Fitting a minibinder to a Pseudomonadota surface antigen domain

How can a small protein cover exposed aromatic and methionine side chains while satisfying the charges and backbone groups around them? That is the problem at this site on a surface antigen domain-containing protein from Pseudomonadota. All structures and changes in binding here are computed, not measured.

Target: MRAVEFATIAAIVMVSIAPSAYSQALGFMDYSPIAYYTTEDNRIADEAGLDALDNYADMTVRKWSNPATGASGTITPLETYSNEAGHTCRKARAIDRTTSPPLQGQFTFHLCKDPEKGWQFVKKK

Starting binder, with 69 residues in three helices: QSYYRTQASLFLFETVDQIVRANGGDPDLQDRLIDIVFAVMERSKGDDPEDIRRRREEFARRVEAELAQ

Predicted complex (target, then binder):
């Protein structure tokens, strides 16, 4: 059956159908510094993030680093507001860095503090 | 959901920012891609490598469909 041979040709055709959109999303995810963080890097960053969300005033930078790996970053609360349920919500900026490979990323996100579940990602207010 | 699991999903938000910047900073595109992040996180909530890989692949698939419109 030439289905195997046609599947090979079809795979090439399918790659040419959508390679740019698929490659763009995967490319960005592969070049994120977060993709290179170790479990310890993530633990340090999560501790810094929770500390920033709970304790830092808006526009105050919370730094973190892991000297063992060269990973580092910041979390900065930018805005504090309340949702309709009366929960505290914050917009925050993360900057993430690695040294090997040398990468940097920046993004913003929103969280609201649920009384039972803690800080939860939410969409913009 | 704990912040630790939140960190394991932050790459999705970062990726949205990069795609939107590459596409002119369109706020409507940003909103649509953020909807995909939340849909992906709802379907995959684990933080082990297999769950993260499935989340990455599902996100890429949905973004591809969105950008083709």

Each mutant is made from and compared with the current lead, initially this binder.

Problem. Binder Glu14, in helix 1, hydrogen-bonds to target Ser32 and touches Gly105 and Phe107, close to negatively charged Asp96. Binder Arg56, in helix 3, rests on target Met29 and forms a salt bridge with Asp30. Do E14K and R56A together reduce affinity?

Solution. Yes, predicted affinity falls sharply, and no reliable binding arrangement emerges. Losing the polar pairings may outweigh any relief of repulsion, but neither edit can be blamed alone.

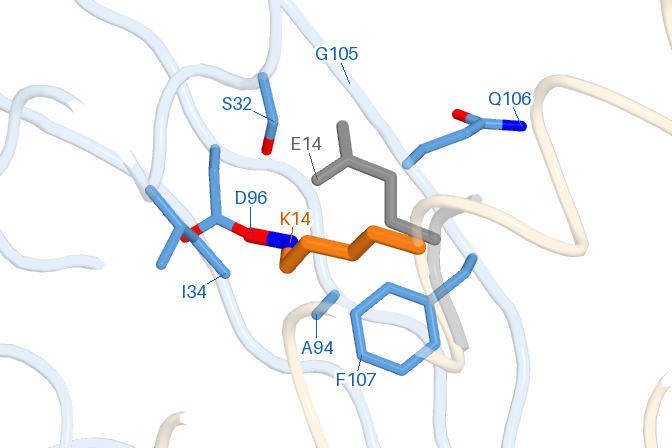
E14K near target Ser32, Asp96 and Phe107, with the old side chain gray, the new orange and target residues blue. Throughout, dashed lines are the polar contacts of just the one model drawn; the text follows the consensus of the predictions, so the two can differ.

Problem. Binder Gln7, in helix 1, touches target Asn42 and Asp46. Would I regret ordering Q7A with R56L, which replaces the salt-bridging arginine?

Solution. Probably; modelled binding worsens. The binder shifts, its Ala7 only grazing the target and its Leu56 meeting target Phe6. Lost packing or lost charge pairing could be responsible.

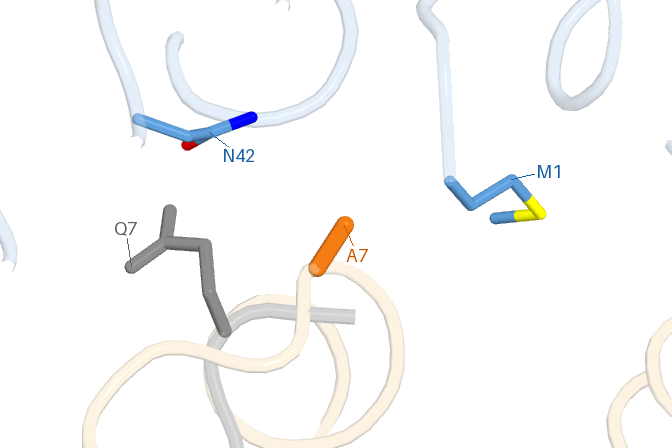
Q7A near target Met1 and Asn42, with the old binder overlaid on the new pose.

Problem. Binder Phe38, in helix 2, lies against target Phe121, Val122 and Lys123; binder Phe59, in helix 3, meets target Met29. May I ask whether F38I with F59Y loosens the hold?

Solution. Yes, the predicted hold weakens. The binder shifts, and its Tyr59 keeps target Met29 while its Ile38 misses target Phe121, perhaps because isoleucine lacks the ring's reach. The edits' effects are not separated.

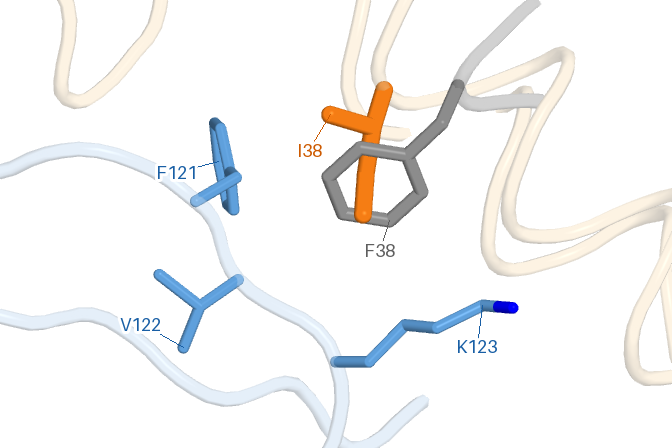
F38I beside target Phe121, Val122 and Lys123.

Problem. Does R56W alone, replacing the binder's partner for target Met29 and Asp30, reduce affinity?

Solution. Yes, computed affinity drops. Tryptophan still covers Met29 but cannot form a salt bridge, suggesting that packing does not substitute for charge.

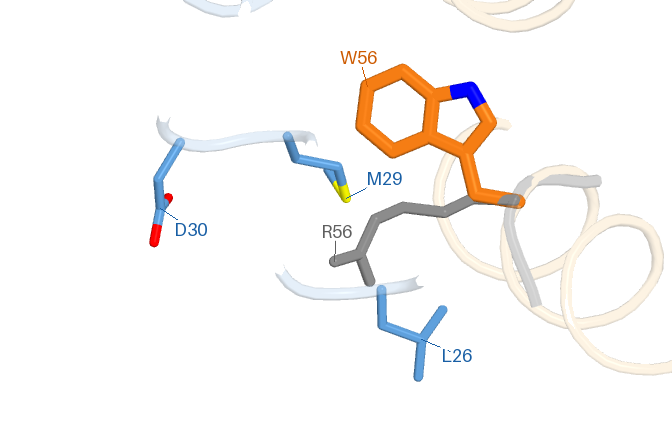
R56W beside target Leu26, Met29 and Asp30.

Problem. Binder Gln30, in helix 2, has no consistent target contact. Is Q30R an order I would regret?

Solution. No, predicted binding improves, and this mutant becomes the current lead. Binder Arg30 hydrogen-bonds to the backbone of target Thr108, and binder Arg21 to that of target Gln106. Arginine's length probably brings this strand within reach.

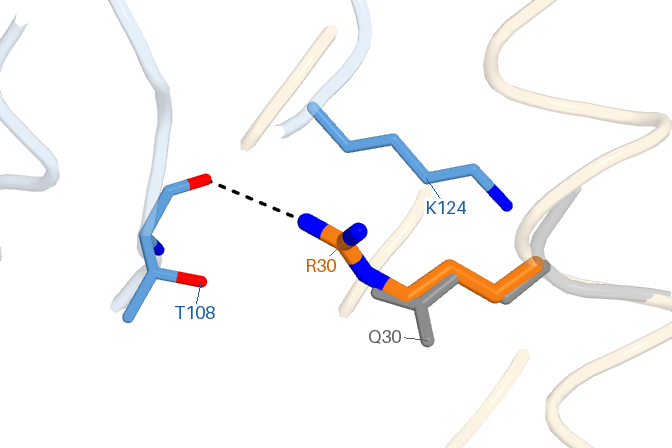
Q30R near target Thr108 and Lys124.

Problem. Does R30K, replacing the binder's new hydrogen-bond donor to target Thr108, loosen the hold?

Solution. Yes, the modelled hold slackens. Lysine only brushes Thr108, and binder Asp17 and Arg21 lose their bonds to the target backbone. Since the charge is unchanged, arginine's longer, forked tip seems to matter.

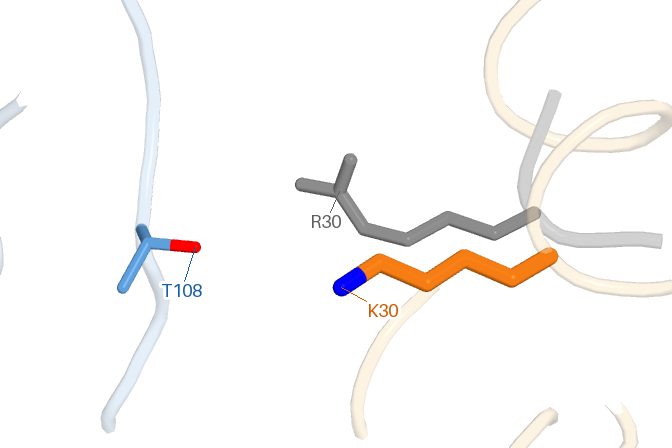
R30K beside target Thr108.

Problem. In the current lead, Arg56 still meets target Met29 and Asp30. Does R56M lower affinity?

Solution. Yes, predicted affinity falls greatly. Methionine touches target Met29 without the salt bridge, and binder Thr15 and Phe59 lose Met29. The bridge may help seat the surrounding patch.

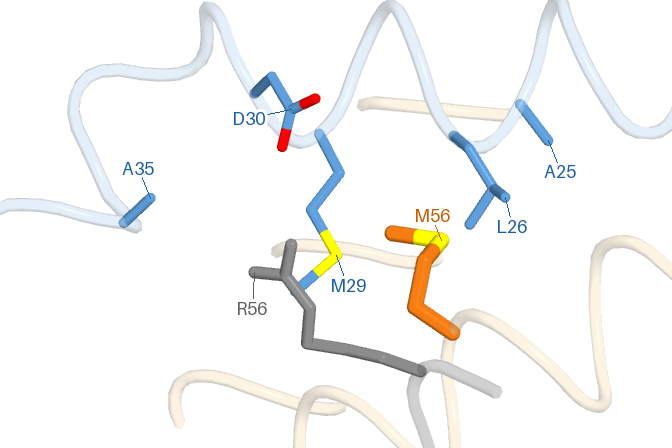
R56M near target Met29 and Asp30.

Problem. Binder Met41, in helix 2, grazes target Phe121. Would I regret combining M41L with R56F, at the salt bridge to target Asp30?

Solution. Probably; computed binding is far worse, with no dependable placement. This fits the other Arg56 replacements, though M41L may contribute.

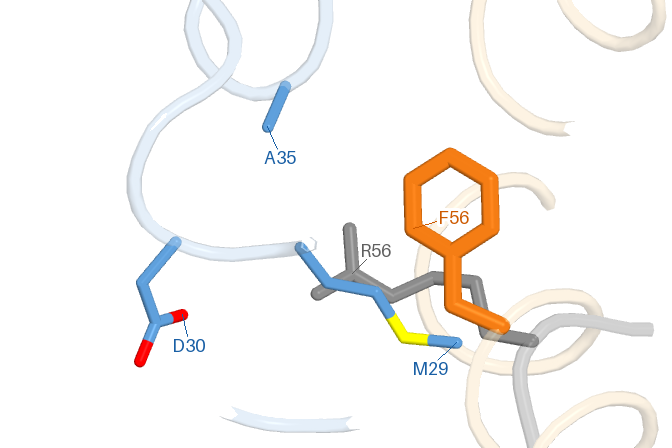
R56F near target Met29, Asp30 and Ala35.

Problem. Binder Phe13, in helix 1, nestles against target Phe107, Phe109 and Phe121. Might F13N reduce the grip?

Solution. Yes, the predicted grip is much weaker, and the binder cannot be placed with confidence. Small, polar asparagine is probably a poor cover for this aromatic cluster.

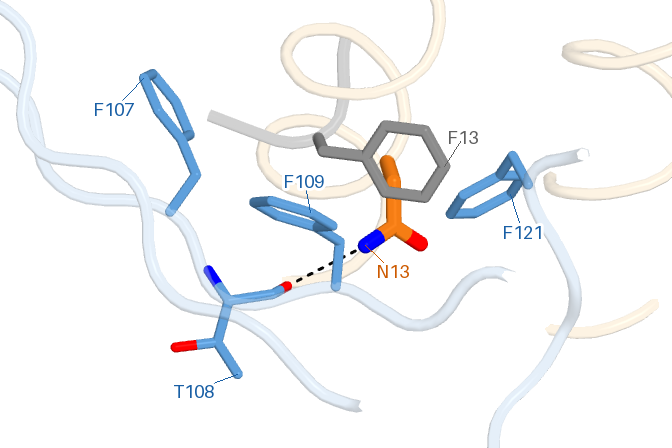
F13N among target Phe107, Phe109 and Phe121.

Problem. Binder Tyr3, early in helix 1, has no stable target contact in the current lead. Does Y3W reduce affinity?

Solution. No, expected affinity stays about the same, and the edit is not kept. Tryptophan reaches target Gly49, Phe109, Leu111 and Phe121, while binder Val63 loses target Ala25. The added contacts bring no evident benefit.

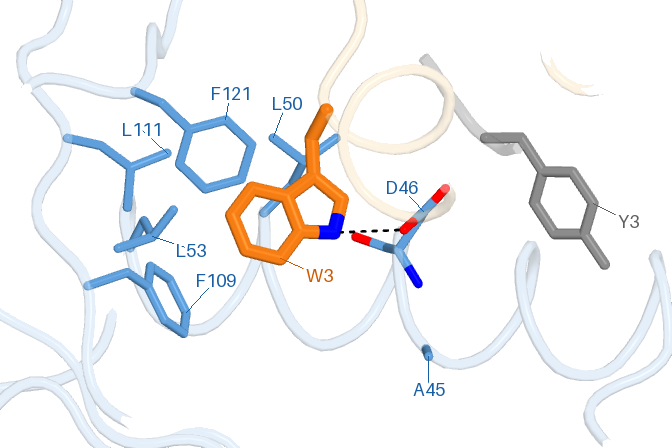
Y3W near target Phe109, Leu111 and Phe121, with the old binder overlaid on the new pose.

Problem. In binder helix 3, Arg61 skims target Tyr22 and Arg56 pairs with target Asp30. Would I regret ordering R56L with R61A?

Solution. Probably; predicted binding worsens greatly. Binder Ala61 still skims the tyrosine, while Leu56 touches target Met29 without the salt bridge. That loss is again the likely cause, although the edits come together.

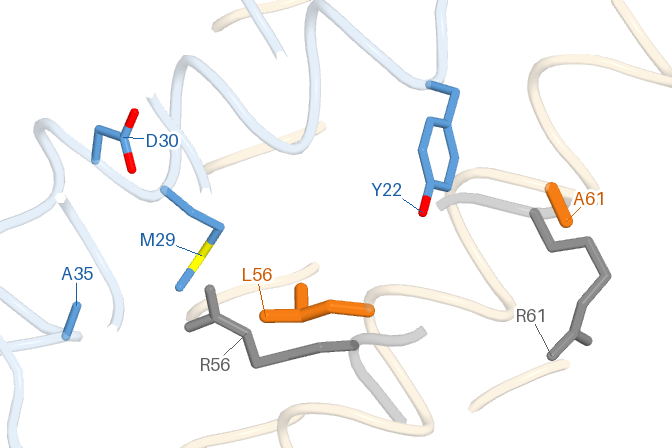
R56L and R61A near target Tyr22, Met29 and Asp30.

Problem. Binder Ile19, in helix 1, sits against target Ala25 and Phe28. May I ask whether I19K weakens the hold?

Solution. Yes, the computed hold is far weaker. Lysine finds no lasting partner, and binder Arg21 and Arg30 lose their bonds to the target backbone. A charge probably suits this nonpolar patch badly.

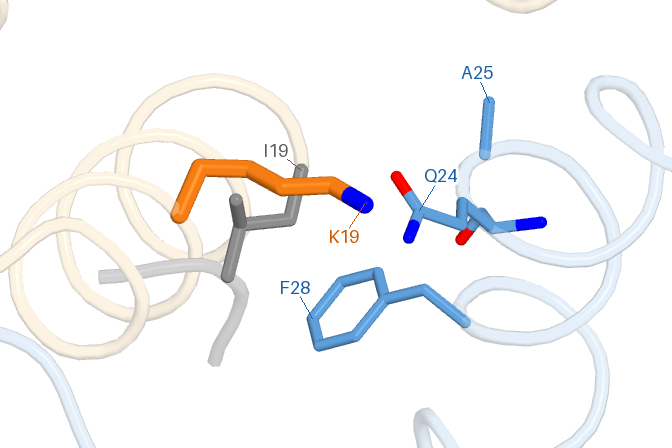
I19K beside target Gln24, Ala25 and Phe28.

Problem. Does I19W, at that same contact with target Ala25 and Phe28, lower affinity?

Solution. No, predicted affinity is about unchanged, so isoleucine stays. Tryptophan keeps both contacts and adds target Ala21 and Gln24, but binder Asp17 and Arg21 lose bonds to the target backbone, possibly cancelling the gain.

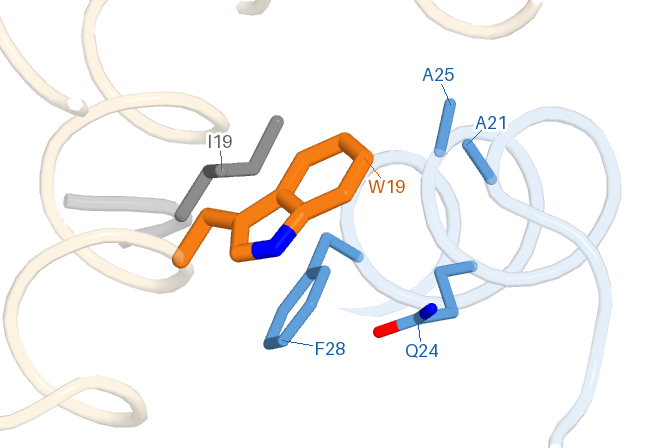
I19W against target Ala21, Gln24, Ala25 and Phe28.

Problem. Binder Phe11, in helix 1, touches target Met29 and Ile34; binder Glu64, in helix 3, touches target Tyr22. Would I regret F11L with E64D?

Solution. No, modelled binding improves, and both edits enter the current lead. Binder Leu11 keeps the old contacts and adds target Ala35. Binder Asp64 hydrogen-bonds to target Ser23 and the backbone of Gln24 and Ala25. Its short carboxylate plausibly caps the start of that target helix, though either edit could supply the gain.

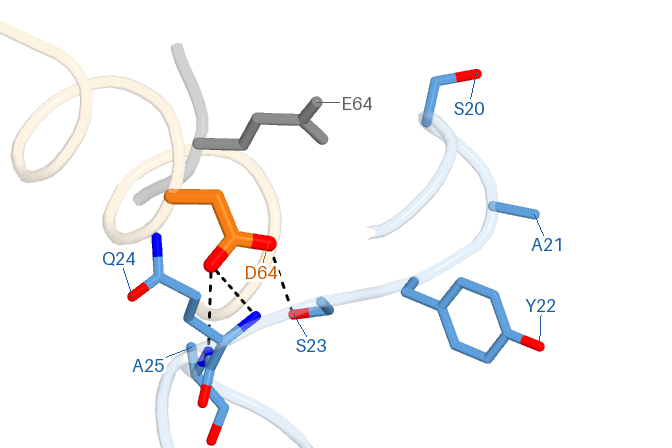
E64D near target Tyr22, Ser23, Gln24 and Ala25.

Problem. Binder Arg5, in helix 1, only brushes target Asp46. Does R5E loosen the hold?

Solution. No, the predicted hold is essentially unaffected, and arginine stays. Glutamate makes no persistent contact, so the position seems too peripheral for its charge to matter.

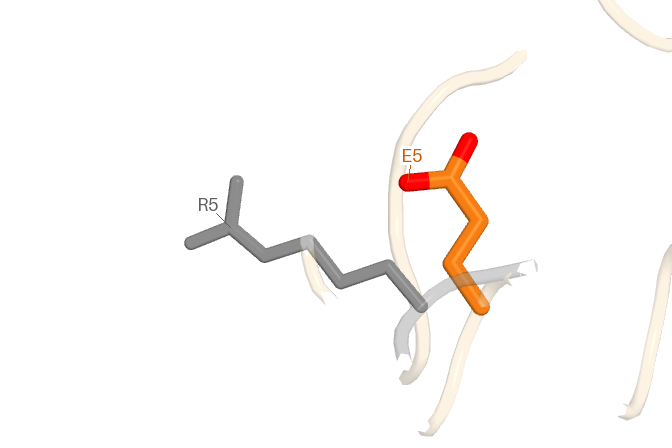
R5E, with no target residue close enough to draw.

Problem. In helix 1, binder Asp17 touches target Phe107 and hydrogen-bonds to the Thr108 backbone, while binder Gln18 bonds to the backbone of target Tyr31. Do D17E and Q18I reduce affinity?

Solution. No, they raise predicted affinity, and both are kept. Binder Glu17 retains only target Phe107, while binder Ile18 lies against target Phe28, Tyr31 and Ser32. Binder Glu14 gains bonds to target Ser32 and the Gln106 backbone, though binder Arg30 loses its bond to target Thr108. Added nonpolar burial may outweigh the lost hydrogen bonds, but neither edit is tested alone.

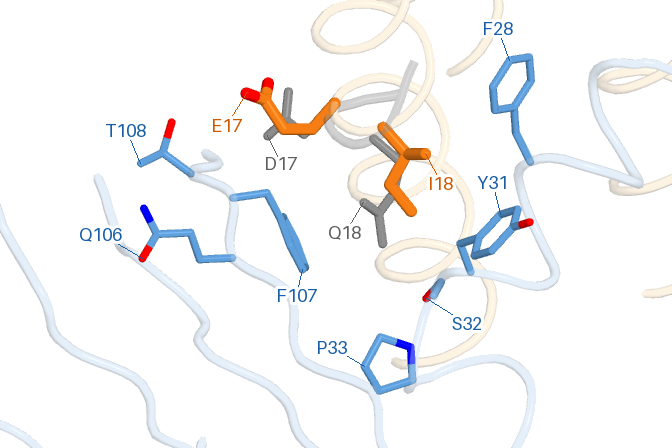
Q18I and D17E near target Phe28, Tyr31, Ser32 and Phe107.

The best design carries F11L, D17E, Q18I, Q30R and E64D. It is predicted to bind far better than the start, with a confidently modelled interface.

Final binder: QSYYRTQASLLLFETVEIIVRANGGDPDLRDRLIDIVFAVMERSKGDDPEDIRRRREEFARRVDAELAQ

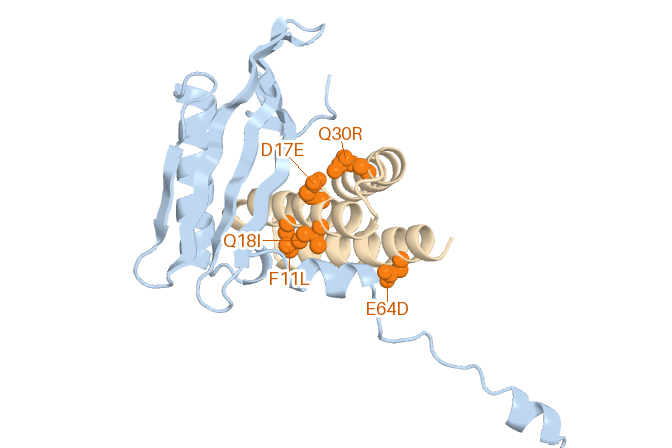
The final complex, with the target pale blue, the binder pale orange and changed side chains as orange spheres.

The predictions favor nonpolar cover for two patches. Binder Leu10, Phe13 and Phe38 cover the target strands around Phe107 and Phe121, while binder Leu11, Ile18, Ile19 and Phe59 cover the helical surface around target Phe28 and Met29. Among polar contacts, the favored design pairs binder Glu14 with target Ser32, binder Asp35 with target Lys123, and binder Asp64 with the target backbone at Gln24 and Ala25.

They also favor arginine at binder positions 30 and 56, where every alternative tried fares worse, although neither is a steady contact in the final model. They disfavor a small polar residue at binder position 13 or lysine at 19, and offer no clear reward for extra bulk at 3 or 19.